Client: The target is a DUF6924 domain-containing protein from Rhodococcus, possibly just one domain of it: MLLRTDFSDDAAWQRLCDVASGLGGPAPEDAAFCASLECISESTLHDLMPEELVGLVPSPPPYFVFLADSLTFGHPEHPILAVDLNREPGRTVRVVPPSMWSIENNLSLGNMDFSDFADTADSIPDRIYRGF

The starting minibinder is: SKPREEMTFEERMEAAEAAYEKLSAYAEREYGIPINQLPSEDHYGFGYTDKEIMDIALYAILLGHERKNQ

This is the structural model for those sequences.
């Protein structure tokens, strides 16, 4: 899921949703992977914080969620916040939108762990994951 | 009994609310615990799919954050 928590820029949100749903992506697909990145723009979500999110999810939790927050829309690369809800609940990593599909796919297939992406970003000066 | 793929978001959240209430009542009755401690086996025992469980999680987030903002 991709959850909208900043509502200041509807056009930027829509462009981000197009990437998340595969409509703006490089790979053509009506594949189930595109469908698994659902965009949620409920106004109730405004200012939802990742630490709060961890306390709200019932068992069993989703493995992770993406948040689009004020940093996402205020940064030229639009880095979204990935939140682990599984192995290290509350651990986060900033990721660029073109990487959303790859991260979702690799986590859902069990090819990689959340820490593989988060540890890579931690080795980068600005801590944004852009690929390996 | 409409398939989830044919439901609107609003229909899914209504179904998720009903499921959340059912699971919460069951958790209290059988174990005396909140829903967030209920074993996953019990969710699947009610016949919920992984996608329906995801909808229940989204409902729980919306509900809990709304209450905190009040």
């Amino acid at each position: 899921m991709l959850l909208r928590t900043d509502f200041s820029d509807d056009a930027a949100w829509q462009r981000l949703c197009d990437v998340a749903s595969g409509l703006g992506g490089p790979a053509p697909e009506d594949a189930a992977f595109c469908a698994s990145l659902e965009c949620i723009s409920e106004s109730t979500l405004h200012d939802l914080m990742p630490e709060e999110l961890v306390g709200l999810v019932p068992s069993p939790p989703p493995y992770f969620v993406f948040l689009a927050d004020s940093l996402t829309f205020g940064h030229p690369e639009h880095p979204i916040l990935a939140v682990d809800l599984n192995r290290e609940p509350g651990r986060t990593v900033r990721v660029v939108p073109p990487s959303m599909w790859s991260i979702e796919n690799n986590l859902s297939l069990g090819n990689m762990d959340f820490s593989d992406f988060a540890d890579t970003a931690d080795s980068i000066p600005d801590r944004i994951y852009r690929g390996f | 009994s409409k398939p989830r793929e044919e439901m609107t978001f609003e229909e899914r959240m209504e179904a998720a609310e009903a499921a959340y209430e059912k699971l919460s009542a069951y958790a209290e009755r059988e174990y005396g615990i909140p829903i967030n401690q209920l074993p996953s086996e019990d969710h699947y025992g009610f016949g919920y799919t992984d996608k329906e469980i995801m909808d229940i999680a989204l409902y729980a987030i919306l509900l809990g954050h709304e209450r905190k903002n009040q």

What is the site like?

Consultant: It combines a greasy patch (target Met1, Ile40, Leu45, Leu48, Leu53 and Val57), a proline-rich loop from Pro58 to Pro62, and the acidic Glu38, Glu42 and Glu52. The binder covers it mainly with its third helix. The structures, and whether each change helps or hurts binding, are computed, with no measurement to confirm them.

Client: What does the binder variant Leu38Lys/Ile61Val/Lys68Arg do?

Consultant: It is expected to hurt binding badly. In the starting design, Leu38 makes a backbone hydrogen bond to target Ser59, Ile61 rests on target Leu48, Leu53 and Val57, and Lys68 meets target Glu52. The variant has no reliable pose, and no single mutation can be blamed.

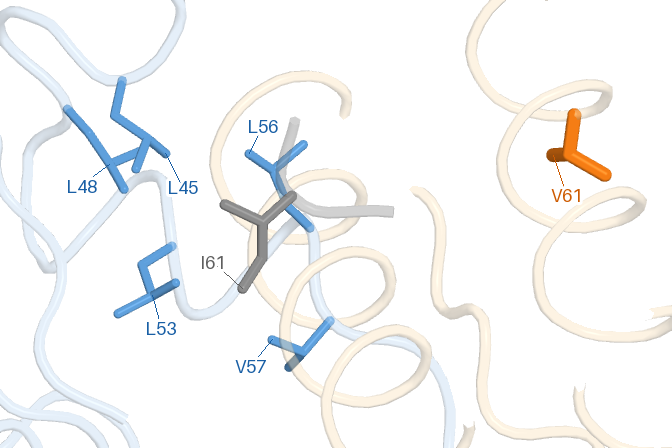
Ile61Val near target Leu48, Leu53 and Val57, with the old side chain gray, the new one orange and target residues blue. Only one of the repeated predictions is pictured each time, with dashes for its possible hydrogen bonds; a bond that most other predictions lack is treated as absent in the text.

Client: And Glu66Asp?

Consultant: It comes out far behind in the prediction. Glu66 lies against target Thr44, and with aspartate the binder finds no clear placement. The charge is unchanged, so the shorter reach may matter, though that contact hardly explains so large a loss.

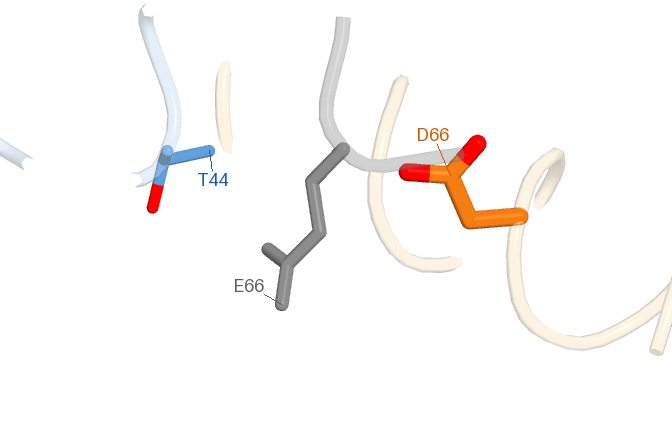
Glu66Asp beside target Thr44.

Client: What about His65Gln?

Consultant: This is predicted to diminish binding sharply. His65 touches target Leu45 and Leu48 and hydrogen-bonds to target Glu52 and the His46 backbone. Glutamine leaves the pose uncertain, suggesting that this design relies on the ring's mix of packing and polar bonds.

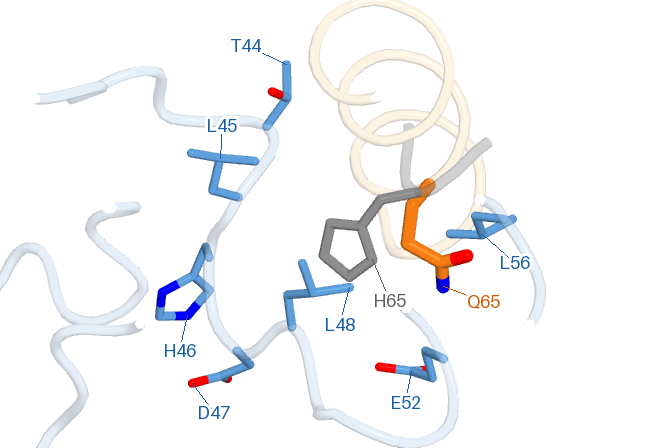
His65Gln among target Leu45, His46, Leu48 and Glu52.

Client: And Met54Arg/His65Gln?

Consultant: The pair underperforms severely in silico, with no dependable pose. Met54 normally nestles against target Met1 and Pro62, a nonpolar spot for a charge, but His65Gln alone could account for the result.

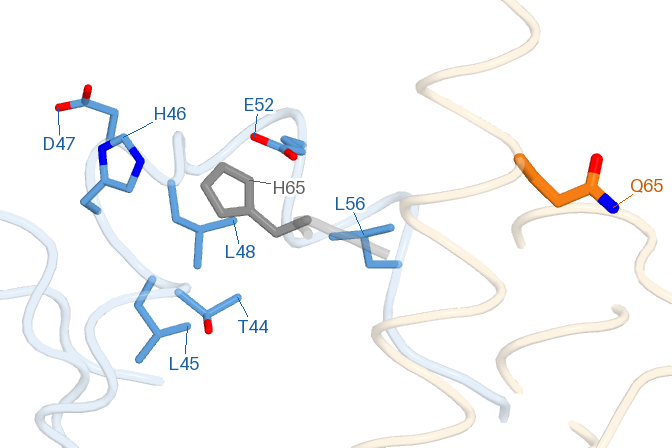
His65Gln near target His46, Leu48 and Glu52.

Client: How does Leu62Met/Gly64Arg fare?

Consultant: It is predicted to boost binding and becomes the current lead. Met62 keeps leucine's contacts with target Glu42 and Leu45, while Arg64 lies along target Leu56, which glycine only grazed. Arginine's long stem plausibly adds packing, though the mutations come together and other contacts shift, with binder His43 leaving target Ser59 and Pro60.

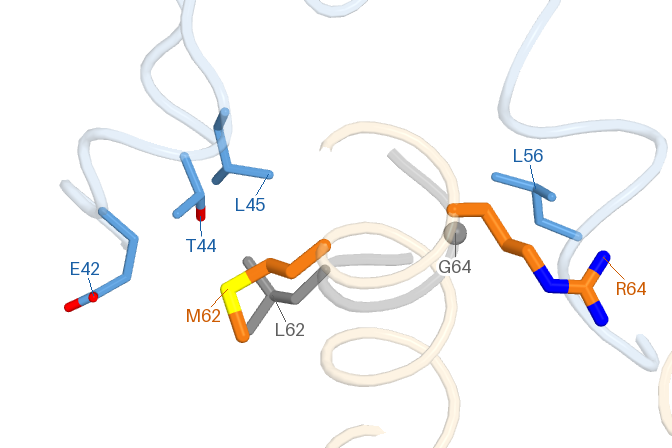
Leu62Met and Gly64Arg with target Glu42, Leu45 and Leu56.

Client: On that lead, what about Asn36Ser/Met54Arg/His65Gln?

Consultant: Expect this to hurt considerably. Asn36, in a binder loop, hydrogen-bonds to the target Gly55 backbone and touches target Leu56. Changing it along with Met54 and His65 disturbs several anchors at once, and no convincing pose remains.

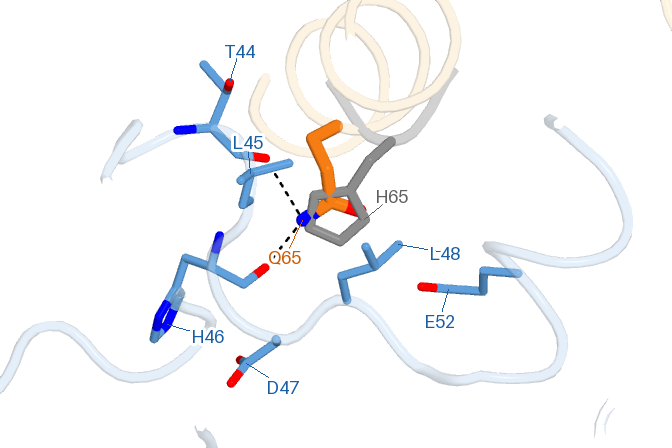
His65Gln beside target Leu45, His46 and Glu52.

Client: And Phe9Ala/Met62Val/Lys68Arg?

Consultant: In the prediction it falls far behind. Ala9, in the first helix, loses phenylalanine's hold on target Ile40 and Glu42, and Val62 trades target Glu42 and Leu45 for Thr44. Arg68 keeps the salt bridge to target Glu52. The pose shifts, perhaps because the smaller side chains leave gaps.

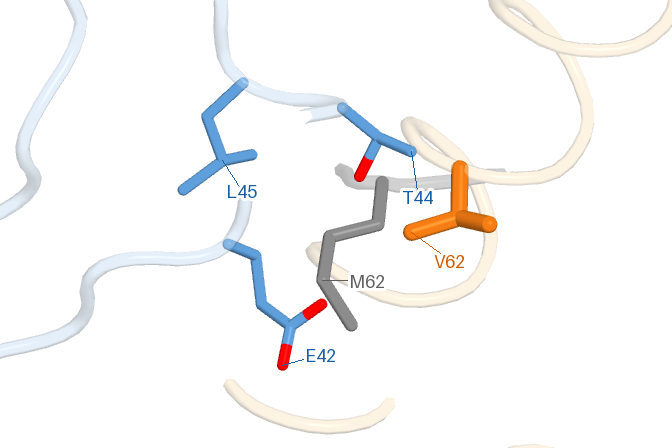
Met62Val near target Glu42, Thr44 and Leu45.

Client: What happens with Leu58Ile/Met62Tyr?

Consultant: Predicted binding is greatly diminished, and the pose is unresolved. Leu58 had covered target Met1 and Ile40, and Met62 target Glu42 and Leu45. Isoleucine's early branch or tyrosine's bulk may fit poorly there.

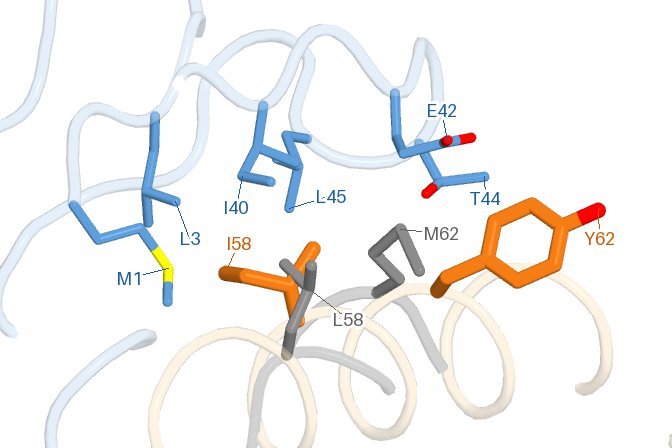
Leu58Ile and Met62Tyr with target Met1, Ile40, Glu42 and Leu45.

Client: And Asp50Val/Met54Trp/His65Lys?

Consultant: That variant underperforms by a wide margin in silico and cannot be placed reliably. Asp50 and Met54 both sit against target Pro61, where tryptophan may crowd the loop. Lysine, meanwhile, lacks the ring His65 lays against the target's leucines.

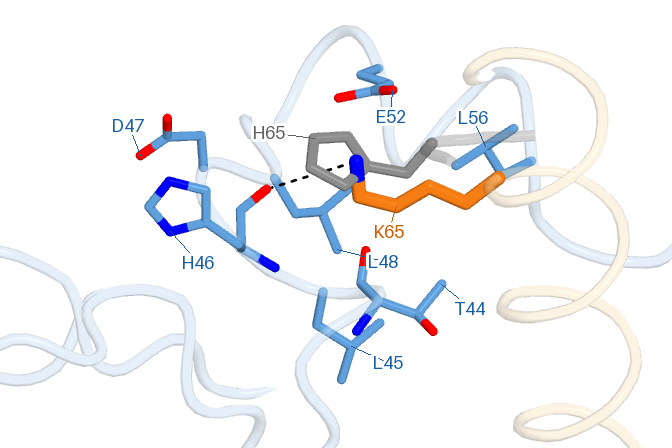
His65Lys among target His46, Leu48 and Glu52.

Client: How about Arg64Tyr/Asn69Leu?

Consultant: It comes out behind in the prediction. Tyr64 still meets target Leu56, and Leu69, like asparagine, only brushes target His46. Binder Ser40 loses a hydrogen bond to the target Pro60 backbone. Giving up a positive charge on an acidic target may cost something, but the contacts settle little.

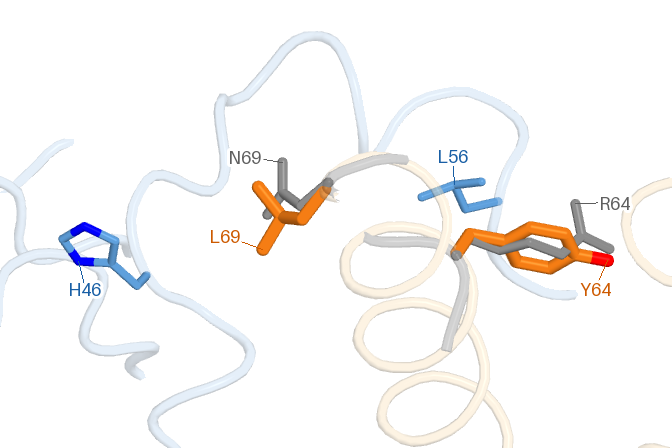
Arg64Tyr and Asn69Leu with target Leu56 and His46.

Client: And Met62Lys/Lys68Ile?

Consultant: This is expected to hurt a great deal, and it yields no trustworthy pose. Lysine brings a charge to where methionine touched target Leu45, and isoleucine cannot make Lys68's salt bridge to target Glu52. Either could be responsible.

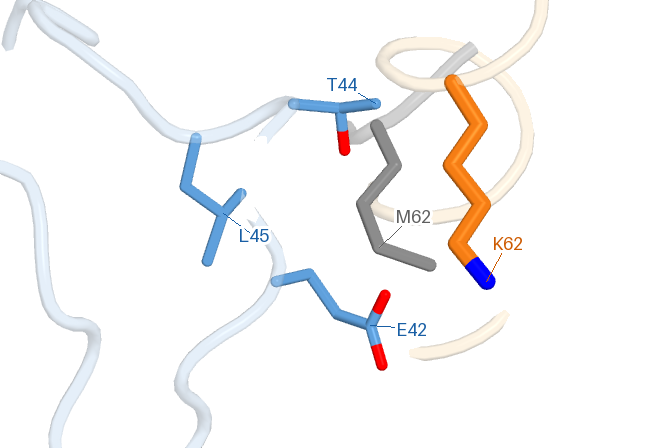
Met62Lys near target Glu42 and Leu45.

Client: What does Phe9Leu/His65Tyr do?

Consultant: It lands far behind in the prediction. Leu9 retains target Ile40 and Glu42, but Tyr65 merely skims target Thr44, losing histidine's hydrogen bonds and leucine contacts. Binder Lys68 also stops resting on target Glu52. The larger ring seems the likelier cause.

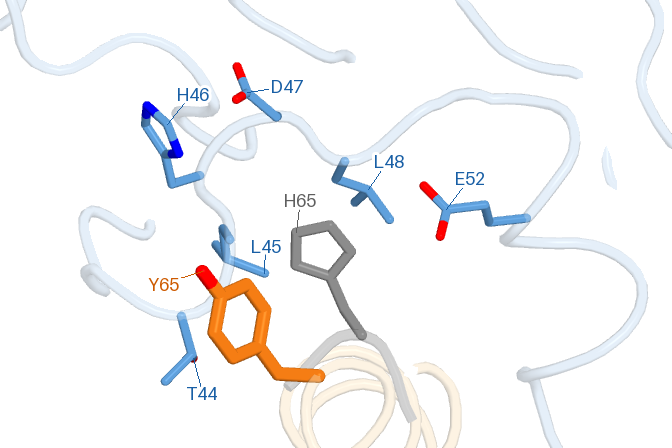
His65Tyr near target Thr44, His46 and Glu52.

Client: And Met54Arg by itself?

Consultant: It is predicted to diminish binding steeply. Met54 fits against target Met1, Pro61 and Pro62, and with arginine no firm pose emerges. This nonpolar nook probably offers a charge no partner.

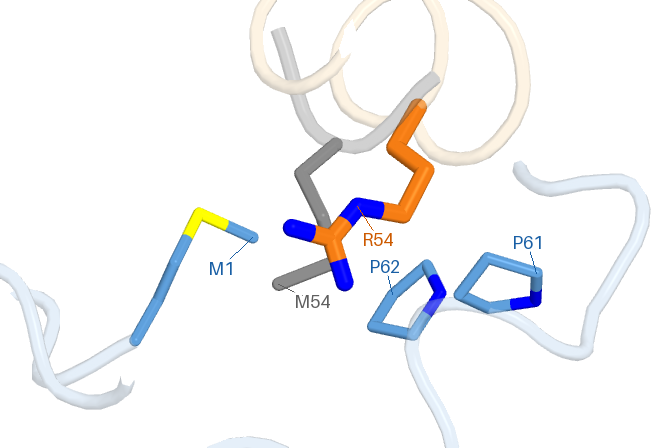
Met54Arg beside target Met1, Pro61 and Pro62.

Client: What about Asn36Ser/Ala57Phe/His65Gln?

Consultant: It outperforms the current lead in silico and replaces it. Ala57 touched target Val57 and Pro62, whereas phenylalanine also reaches target Met1, Leu53 and Leu85. Ser36 keeps target Leu56 but loses Gly55. Gln65 gives up the bond to target Glu52 and hydrogen-bonds to the target Thr44 and His46 backbones. Since His65Gln fared poorly before, I infer that Phe57 fills a hydrophobic pocket and lets glutamine settle, though no variant isolates it.

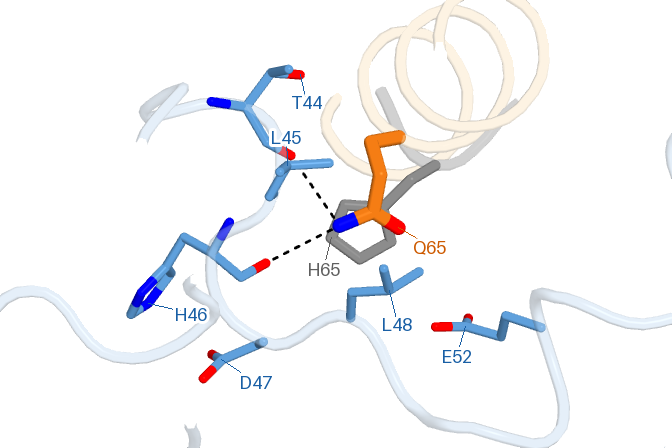
His65Gln with target Thr44, His46 and Leu48.

Client: From there, Ser36Thr/Gln65Leu?

Consultant: That is expected to hurt. Thr36 slips off target Leu56. Leu65 contacts target Thr44, Leu45 and Leu48, but its side chain cannot form glutamine's hydrogen bonds, which may leave the target's backbone unsatisfied.

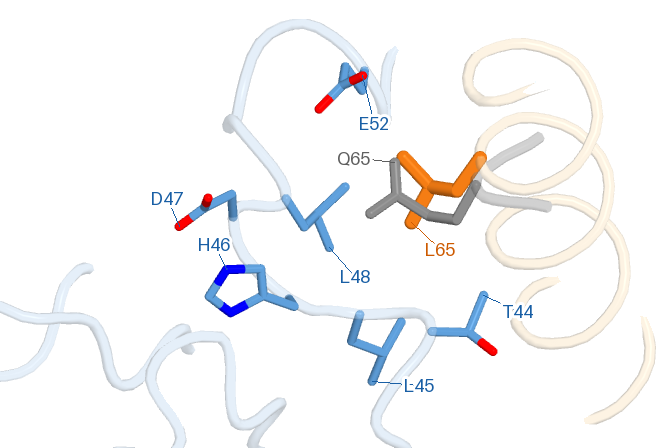
Gln65Leu among target Thr44, Leu45, His46 and Leu48.

Client: And His43Phe/Met62Leu?

Consultant: The pair is expected to help and becomes the current lead. Phe43, in the second helix, meets target Pro58 as histidine did, with a greasier ring that should suit proline. Leu62 regains target Leu45, which methionine had lost in the previous lead, and binder Lys68 gains a hydrogen bond to the target Asp47 backbone. The credit cannot be divided.

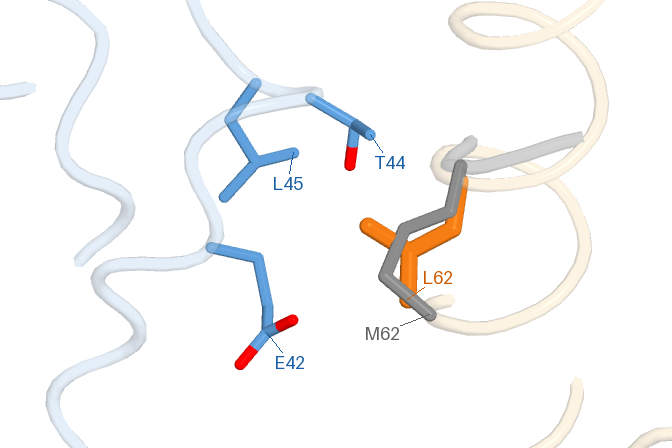
Met62Leu near target Glu42 and Leu45.

Client: What about Ile61Val alone?

Consultant: It comes out ahead in the prediction and is carried forward. Valine keeps isoleucine's contacts with target Leu48, Leu53 and Leu56, while binder Leu58 picks up target Met1. With bulky Phe57 nearby, a smaller residue may let the helix seat better. The earlier variant containing Val61 lacked that neighbor and carried other mutations.

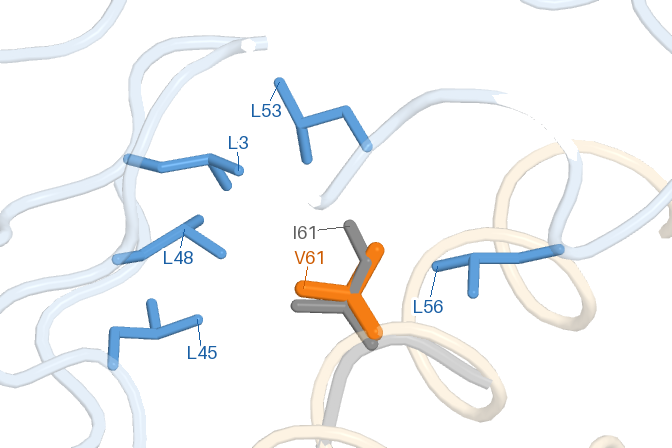
Ile61Val against target Leu48, Leu53 and Leu56.

Client: And Phe43His/Leu62Gln?

Consultant: In silico, it underperforms the current lead. His43 still touches target Pro58. Gln62 hydrogen-bonds to target Thr44 but loses Leu45, and binder Leu58 lets go of target Met1. The new polar bond apparently does not repay the lost hydrophobic contact.

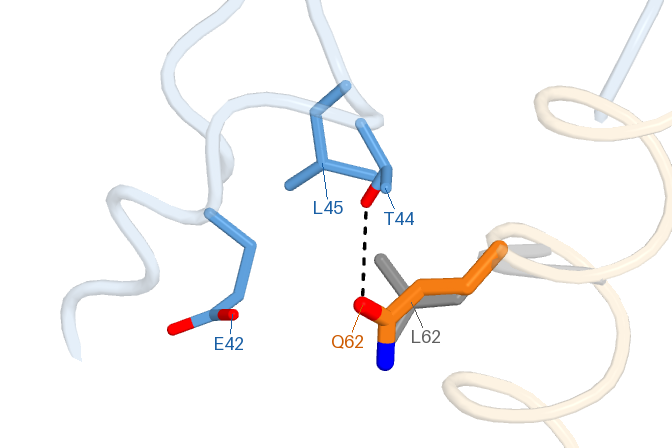
Leu62Gln with target Glu42, Thr44 and Leu45.

Client: How does Leu58Trp/Gln65Tyr fare?

Consultant: It is predicted to diminish binding heavily, with no credible pose. Large rings replace Leu58, against target Met1 and Ile40, and Gln65, bonded to the target's backbone. Crowding at either place is plausible.

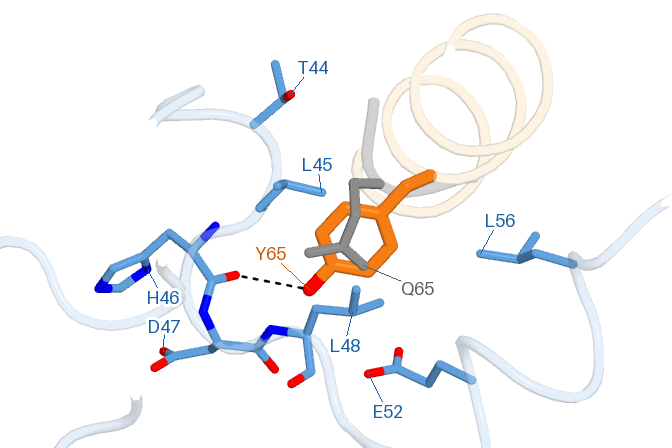
Gln65Tyr near target Thr44, His46 and Leu48.

Client: Which design is best overall?

Consultant: The one carrying Asn36Ser/His43Phe/Ala57Phe/Ile61Val/Gly64Arg/His65Gln, with Leu62 restored. It comes out far ahead of the start in the prediction, and its modelled interface is confident.

Its sequence is: SKPREEMTFEERMEAAEAAYEKLSAYAEREYGIPISQLPSEDFYGFGYTDKEIMDIFLYAVLLRQERKNQ

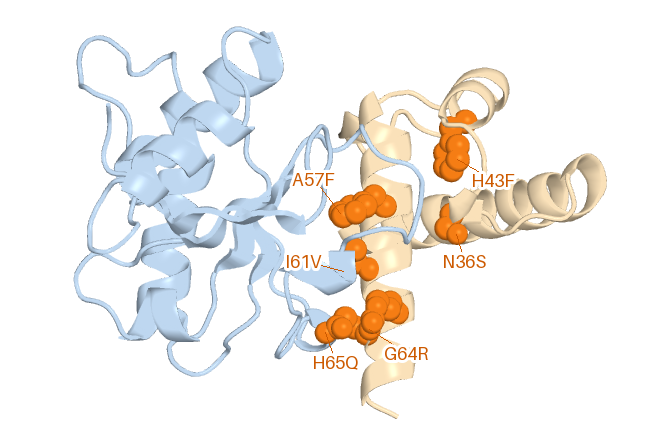
The final complex, with the target pale blue, the binder pale orange and side chains that differ from the start as orange spheres.

Client: So what does this target want from a binder?

Consultant: The predictions favor a helix with a well-fitted hydrophobic face. On the binder, that means Phe57 reaching toward target Leu53, Val65 and Leu85, compact Val61 beside it, Met54 at target Met1 and Pro62, Leu58 over target Ile40, and Leu62 on target Leu45. Phe9 and Phe43 extend the coverage to target Ile40 and Pro58.

At the edge, they favor Arg64 and Lys68 pairing with target Glu52, and a hydrogen-bonding side chain at binder position 65: histidine originally, glutamine in the designs with Phe57.

They disfavor arginine at binder position 54 and, on the starting design, aspartate at 66. Less certainly, because other mutations came along, they disfavor large rings at 58 and 62, tyrosine or leucine at 65, and polar residues at 62. A mutation's predicted value can depend on its neighbors, so judge it in the design that will carry it.